The surface of U6 snRNA-associated Sm-like protein LSm3 that this nanobody covers is built mostly from β-strands, with hydrophobic side chains lying among polar and charged ones. All structures and binding outcomes described here are computational estimates, and none has been measured.

Target sequence: MVDEVDQQQTTNTVEESLDLIRLSLDELIYVKMRNDQELRGRLHAYDERLNMILGDVEETVMTIETDEETYEEIYKYTKQNIPMLFVRGDGVVLVAPPLRVG

Starting nanobody: DVQLVESGGGLVQPGGSLRLSCAASGFTSDIEAMGWFRQAPGKEREFIGSIIWDDGSTFYAVSEKGRFTISRDNSKNTLYLQMNSLRPEDTAVYYCAAVDYRGGRNTGYWGQGTLVTVSS

A model of the two together, with the target as the first chain:
């Protein structure tokens, strides 16, 4: 029996992502976007191009700033809650179930 | 100031049809997407469907496919919901929602809603 999603450093294939998304309908889902945006929310709908509608979304965005005195990069993380978010499939890097319990 | 104004709600008989409109104004950047939700008495707000603004792609909640059609008029920044074969269970307040993208983040907006009552 084979029911494992490939978890190596590669991104999910479109077909593998669709299988996971299909199982996540009306459940929490994690989505990593190309622009350093991470999303965790309830999956309301999707299509075959990985476009998704998420609700009750927690968005985390990473930005990089340069320290004016040391010239070192500083990583800052900004979180916000978004009641509804349209996720464009062409920006999706990875989808995963919400597997961590905080 | 961003505004979403729904219209077209009202009383309709079972089996009838109704077309809702949502006019969007006040966006300083391009709209990413718009969509329709509804909330019936005693139920959670329910997604109906959405449209991606730049290419016009639509997608729908699985339970609503077949009776409802979403369309847009890009020149008027107006979203439409065509509802056919209406049933009493479709009675709800229908909400328009929009998302724009600016400054590296998405911002969501809600309309005030328009009431649809399906009753004989």
């Amino acid at each position: 029996m084979v029911d494992e999603v490939d978890q190596q450093q590669t991104t999910n294939t479109v077909e593998e992502s669709l299988d996971l998304i299909r199982l996540s309908l009306d459940e929490l889902i994690y989505v990593k976007m190309r622009n350093d945006q991470e999303l965790r929310g309830r999956l309301h709908a999707y299509d075959e191009r990985l476009n998704m509608i998420l609700g009750d979304v927690e968005e985390t965005v990473m930005t990089i700033e340069t320290d004016e005195e040391t010239y070192e990069e500083i990583y800052k993380y900004t979180k916000q809650n978004i009641p509804m978010l349209f996720v464009r499939g062409d920006g999706v890097v990875l989808v995963a179930p919400p597997l961590r319990v905080g | 100031d961003v505004q979403l104004v729904e219209s077209g709600g009202g009383l309709v008989q079972p089996g009838g049809s109704l077309r809702l409109s949502c006019a969007a104004s006040g966006f300083t950047s391009d709209i990413e997407a718009m969509g329709w939700f509804r909330q019936a008495p005693g139920k959670e707000r329910e997604f109906i469907g959405s449209i991606i603004w730049d290419d016009g792609s639509t997608f729908y909640a699985v339970s609503e496919k077949g009776r409802f059609t979403i369309s847009r008029d890009n020149s008027k920044n107006t979203l439409y919901l065509q509802m056919n074969s209406l049933r009493p269970e479709d009675t709800a307040v229908y909400y328009c929602a929009a998302v724009d993208y600016r400054g590296g983040r998405n911002t969501g907006y809600w309309g005030q809603g328009t009431l649809v009552t399906v009753s004989s």

Numbering is sequential along each chain and follows no antibody scheme. In the starting model, the nanobody's CDR2 lays Phe59 across target Ala45, Tyr46, Asp47, Asn51 and Ile53, and pairs Asp54 with target Arg88. Its CDR1 meets target Phe86, while its CDR3 reaches Gln37, Met84 and Leu85. Framework residues Phe37, Phe47, Val62 and Trp110 also rest against LSm3. Each variant is built on, and compared with, the best design so far, called the reference.

## Variant 1: V99T + N106Y

The CDR3 pair V99T + N106Y outperforms the starting design in silico and becomes the reference. Val99 lies against target Met84 and Leu85, whereas threonine, similar in shape but polar, hydrogen-bonds to the Met84 backbone. At binder position 106, a hydrogen bond to target Gln37 gives way to one between the binder's backbone and target Gln80, and contact with Leu85 persists. Either substitution could account for the gain.

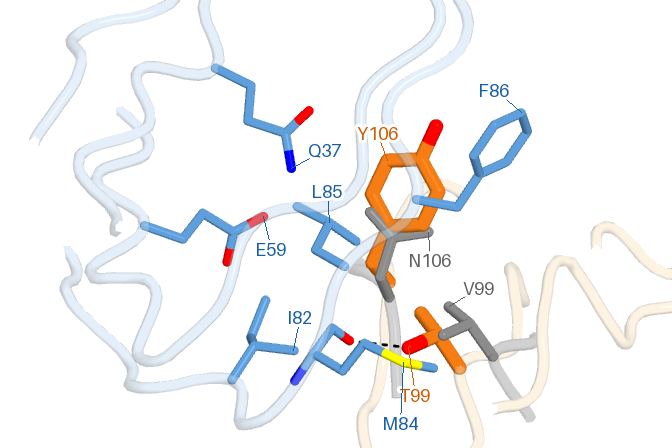
V99T + N106Y near target Gln37, Met84 and Leu85, with old side chains gray, new ones orange and target residues blue. Only one of the repeated predictions is pictured each time, with dashes for its possible hydrogen bonds; a bond that most other predictions lack is treated as absent in the text.

## Variant 2: T99Y

T99Y underperforms by a wide margin in silico, so Thr99 stays. The threonine sits close enough to bond with the backbone of target Met84, and there may be no room for an aromatic ring. The variant cannot be placed reliably on LSm3, which leaves crowding as an inference.

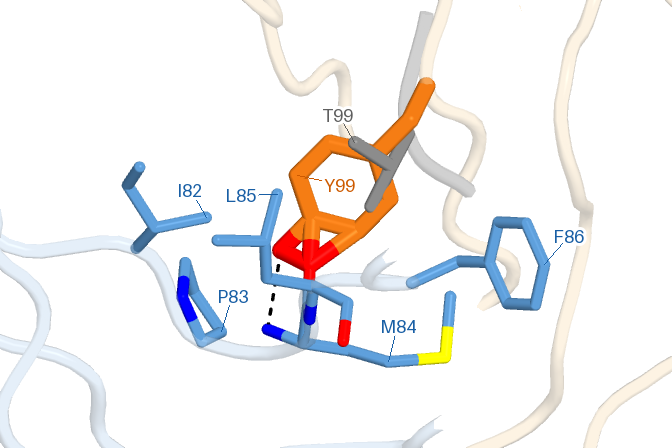
T99Y beside the target stretch from Ile82 to Phe86.

## Variant 3: F59K + T99I

With F59K + T99I, the design falls far below the reference in silico and is dropped. No dependable binding geometry emerges. Lysine puts a flexible, charged chain where a ring covered the target patch around Tyr46 and Ile53, and isoleucine lacks the hydroxyl that threonine offers near the target's Met84 backbone. Both are plausible losses, and they cannot be separated.

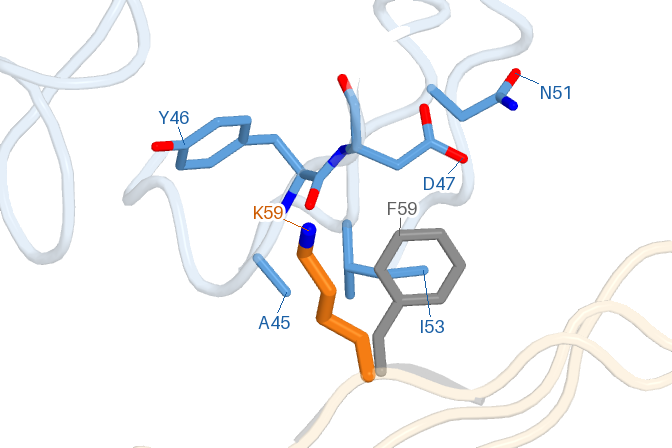
F59K laid onto the earlier design's pose, with target Ala45, Tyr46, Asp47, Asn51 and Ile53.

## Variant 4: Y101S

Y101S performs on a par with the reference in silico and is not adopted. Neither tyrosine nor serine at this CDR3 position keeps a lasting contact with LSm3, which probably explains why the ring is dispensable.

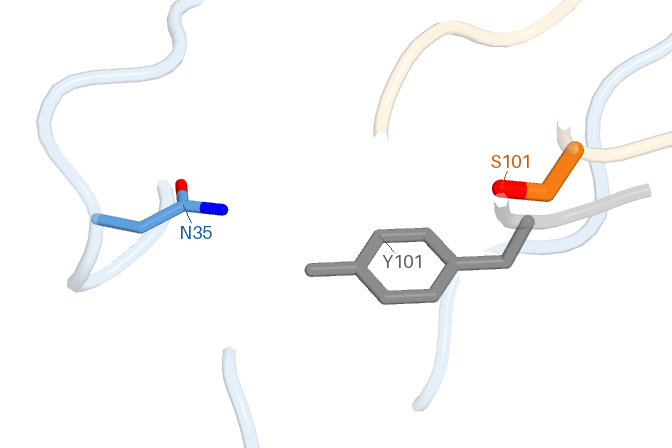
Y101S shown with target Asn35.

## Variant 5: G35L

In silico, the CDR1 substitution G35L underperforms severely, and glycine is retained. Gly35 only grazes target Met84, yet with leucine the model finds no convincing arrangement of the complex. A light contact need not mean spare room: the absence of a side chain may be what lets the target, or neighboring nanobody residues, fit.

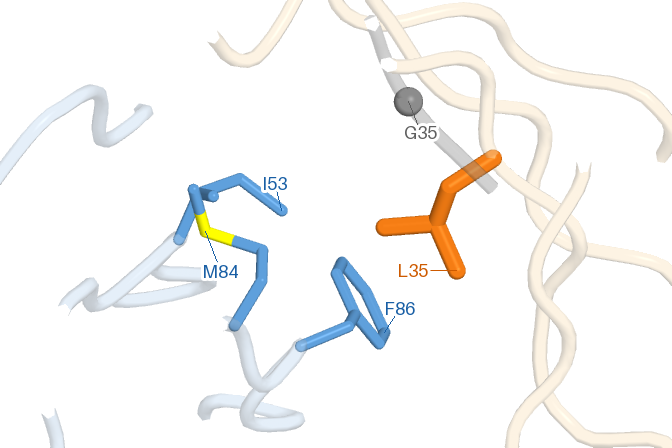
G35L with target Ile53, Met84 and Phe86.

## Variant 6: F59A

F59A underperforms the reference in silico and is set aside. The phenyl ring spans target Ala45, Tyr46, Asp47, Asn51 and Ile53, while alanine's methyl group maintains none of these contacts. Because this substitution comes alone, it suggests that covering the patch contributes to predicted binding.

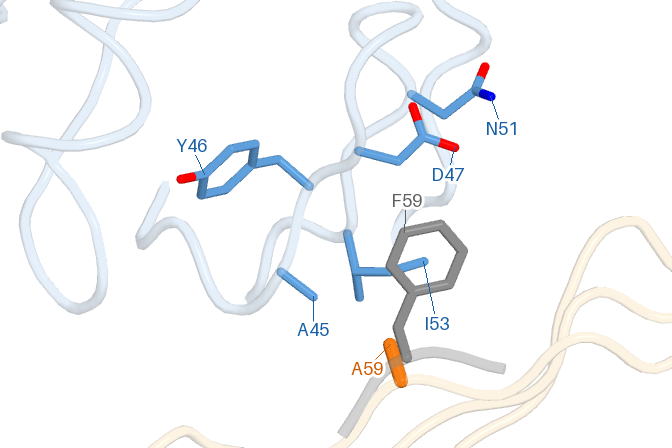
F59A facing target Ala45, Tyr46, Asp47, Asn51 and Ile53.

## Variant 7: S57R

S57R, in CDR2, outperforms the reference in silico and is carried forward. Serine has no persistent partner on the target, but the longer arginine brushes target Asp47, Asn51 and Phe86. A positive charge near Asp47 may help, although no salt bridge is modelled and such light contacts explain the gain only in part.

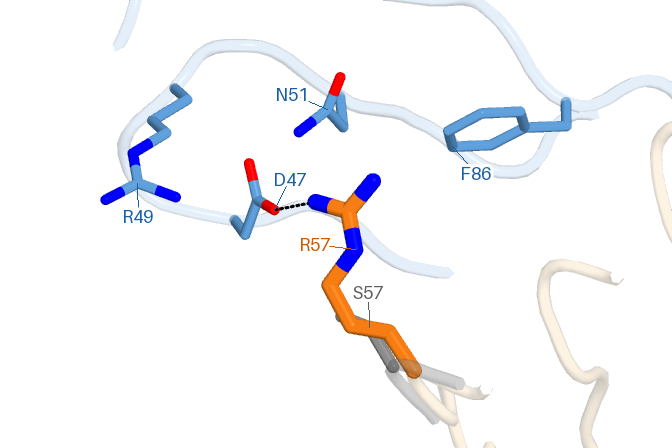
S57R with target Asp47, Arg49, Asn51 and Phe86.

## Variant 8: Y106F + G108D

Y106F + G108D heavily underperforms in silico, leaving the reference unchanged. In the reference, Tyr106 leans on target Ile82 and Leu85 and bonds through its backbone to Gln80, while Gly108 skims target Pro83. The variant has no trustworthy placement. A carboxylate pressed toward the proline could be costly, as could the loss of glycine's flexibility or tyrosine's hydroxyl.

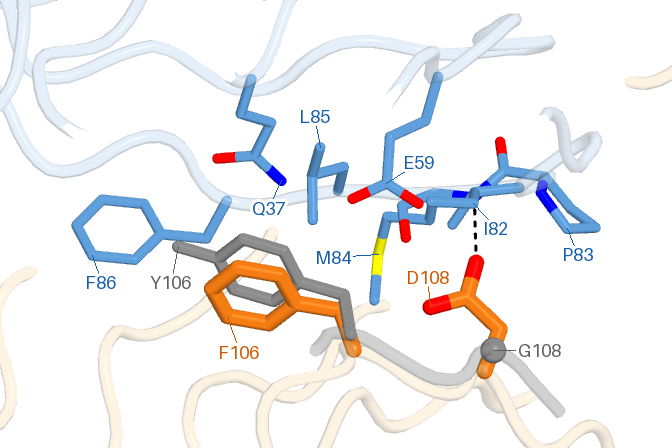
Y106F + G108D with target Gln37, Glu59 and Ile82 through Phe86.

## Variant 9: A33I

A33I outperforms in silico and joins the reference. Alanine at this CDR1 position only just reaches target Met84 and Phe86. Isoleucine settles against both and extends to target Ile53, so the larger branched side chain probably fills hydrophobic space that alanine leaves open.

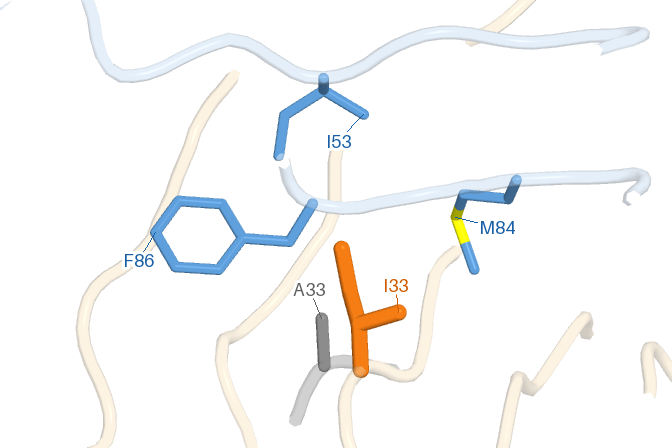
A33I among target Ile53, Met84 and Phe86.

## Variant 10: I52V + G56D

The CDR2 combination I52V + G56D roughly matches the reference in silico and is not kept. Valine preserves isoleucine's contact with target Phe86, and binder position 56 engages the target as neither glycine nor aspartate. Elsewhere, binder Asp54 regains its starting salt bridge to target Arg88, while Tyr106 loses its backbone bond to target Gln80. These changes may cancel, or each may matter little.

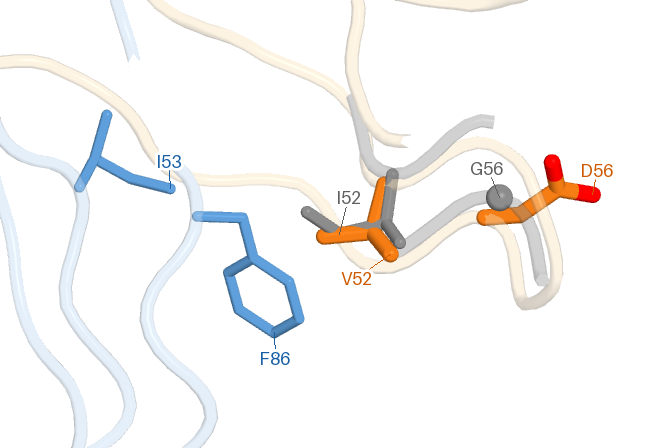
I52V + G56D with target Ile53 and Phe86.

## Variant 11: F59M + Y106A

Together, F59M + Y106A underperform in silico, and neither is retained. Met59 still touches target Ala45, Tyr46 and Ile53 but gives up Asp47, Asn51 and Phe86. Ala106 keeps the backbone bond to target Gln80 without covering Ile82 or Leu85, and binder Ile33 parts from target Ile53. Thinner packing is a likely cause, though its share at each site is unknown.

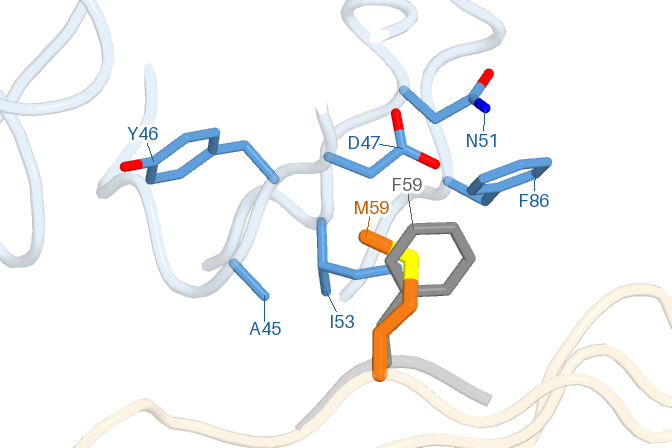
F59M with target Ala45, Tyr46, Asp47, Asn51, Ile53 and Phe86.

## Variant 12: I52V

On its own, I52V comes out about level in silico, and the reference keeps Ile52. Both side chains rest on target Phe86, so isoleucine's extra carbon appears unnecessary. Read alongside variant 10, this suggests that G56D is also close to neutral.

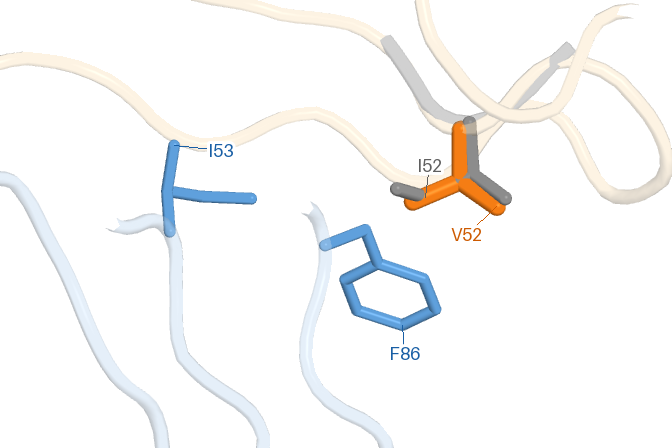
I52V beside target Ile53 and Phe86.

## Variant 13: G103N

G103N makes no appreciable difference in silico and is not taken forward. This CDR3 position has no stable contact with LSm3 before or after, and the loop seems able to accommodate a small polar side chain.

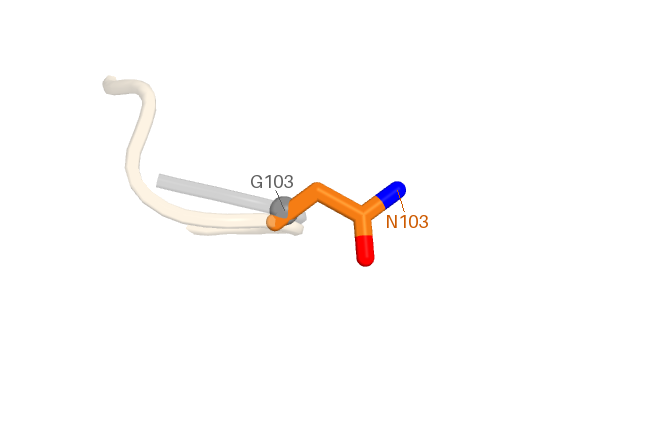
G103N, with no target residue near enough to be drawn.

## Variant 14: M34Y + Y106L

M34Y + Y106L underperforms greatly in silico and is discarded. At CDR1 position 34, methionine and tyrosine alike make only glancing contact with target Met84. Leu106 still covers target Ile82 and Leu85 but loses the backbone bond to Gln80. Variant 10 loses that bond with no net penalty, so the contacts hardly explain so large a drop. Met34 usually points into a nanobody's core, where tyrosine might disturb the fold.

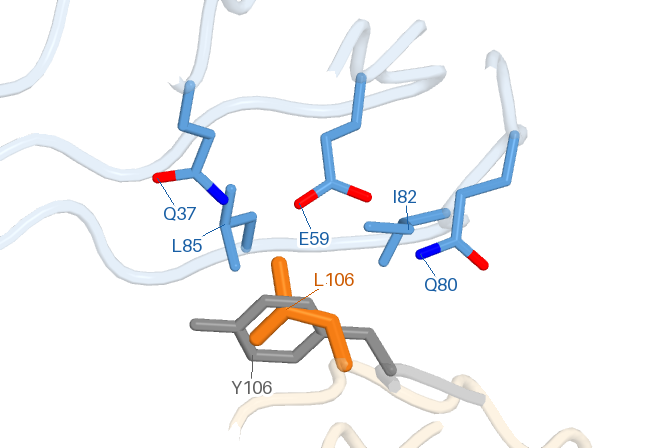
Y106L with target Gln37, Glu59, Gln80, Ile82 and Leu85.

## Variant 15: I52W + R57T

The reference far outperforms I52W + R57T in silico and remains in place. Trp52 still meets target Phe86, but Thr57 lacks arginine's light contacts. Binder Ile33 also loses target Ile53, and binder Phe59 loses target Asp47. The bulky indole may push its neighbors off the surface, although removing the arginine could contribute as well.

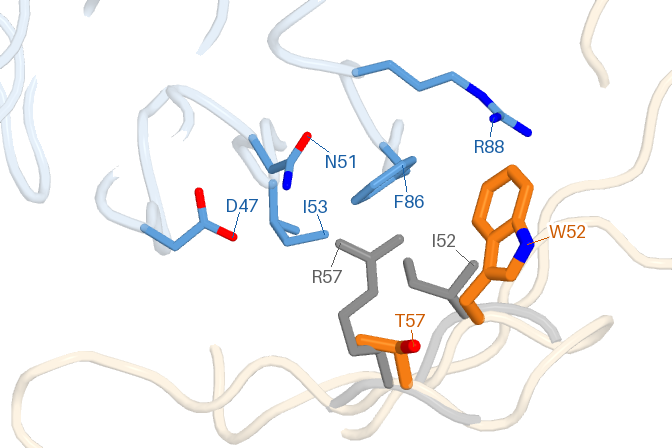
I52W + R57T with target Asp47, Asn51, Ile53, Phe86 and Arg88.

## Variant 16: F59Y + Y106I

F59Y + Y106I underperforms in silico and is not adopted. Tyr59 gains a hydrogen bond to target Asp47 but no longer touches Tyr46 or Asn51. Ile106 stays against target Ile82 and Leu85 without the backbone bond to Gln80, and binder Ile33 separates from target Ile53. The new bond apparently fails to offset these losses, which cannot be assigned to either substitution alone.

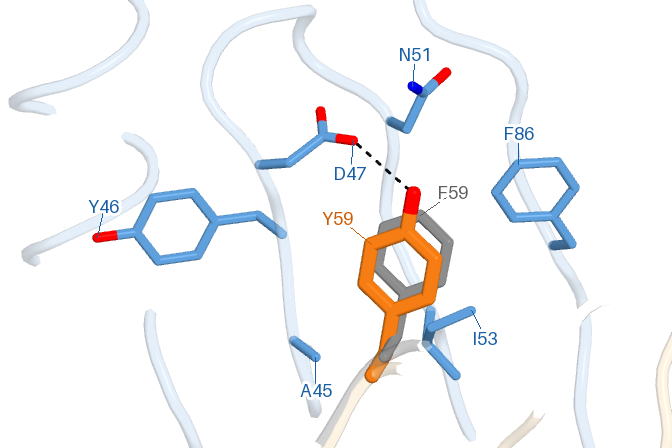
F59Y with target Ala45, Tyr46, Asp47, Asn51, Ile53 and Phe86.

## The resulting design

The best design is variant 9, carrying A33I + S57R + V99T + N106Y. It far outperforms the starting nanobody in silico, and its interface is predicted with moderate confidence.

Final sequence: DVQLVESGGGLVQPGGSLRLSCAASGFTSDIEIMGWFRQAPGKEREFIGSIIWDDGRTFYAVSEKGRFTISRDNSKNTLYLQMNSLRPEDTAVYYCAATDYRGGRYTGYWGQGTLVTVSS

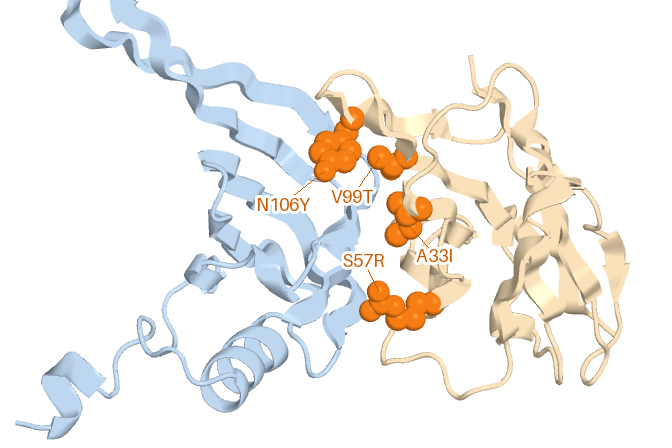
The whole final complex, with LSm3 pale blue, the nanobody pale orange and side chains that differ from the start as orange spheres.

On this face of LSm3, the predictions favor close hydrophobic cover of target Ile53, Met84 and Phe86. Binder Ile33 reaches across this cluster, supported by isoleucine or valine at position 52 and by framework Phe37 and Phe47, while Val62 and Trp110 cover target Leu25 and Pro83. Phenylalanine is the preferred residue tried at binder position 59, over the patch around target Tyr46, and a long, positive arginine suits position 57 near target Asp47. In CDR3, Thr99 and Tyr106 are favored as a pair, combining a small hydrogen-bonding side chain at the target's Met84 backbone with a ring over Ile82 and Leu85.

The predictions argue against bulk at binder positions 35 and 99 and against stripping the ring from position 59. Tyr34, Trp52, Asp108 and replacements of Tyr106 also warrant caution, though each appears only alongside another substitution. Binder positions 56, 101 and 103 tolerate the substitutions tried and seem to carry little of the interface.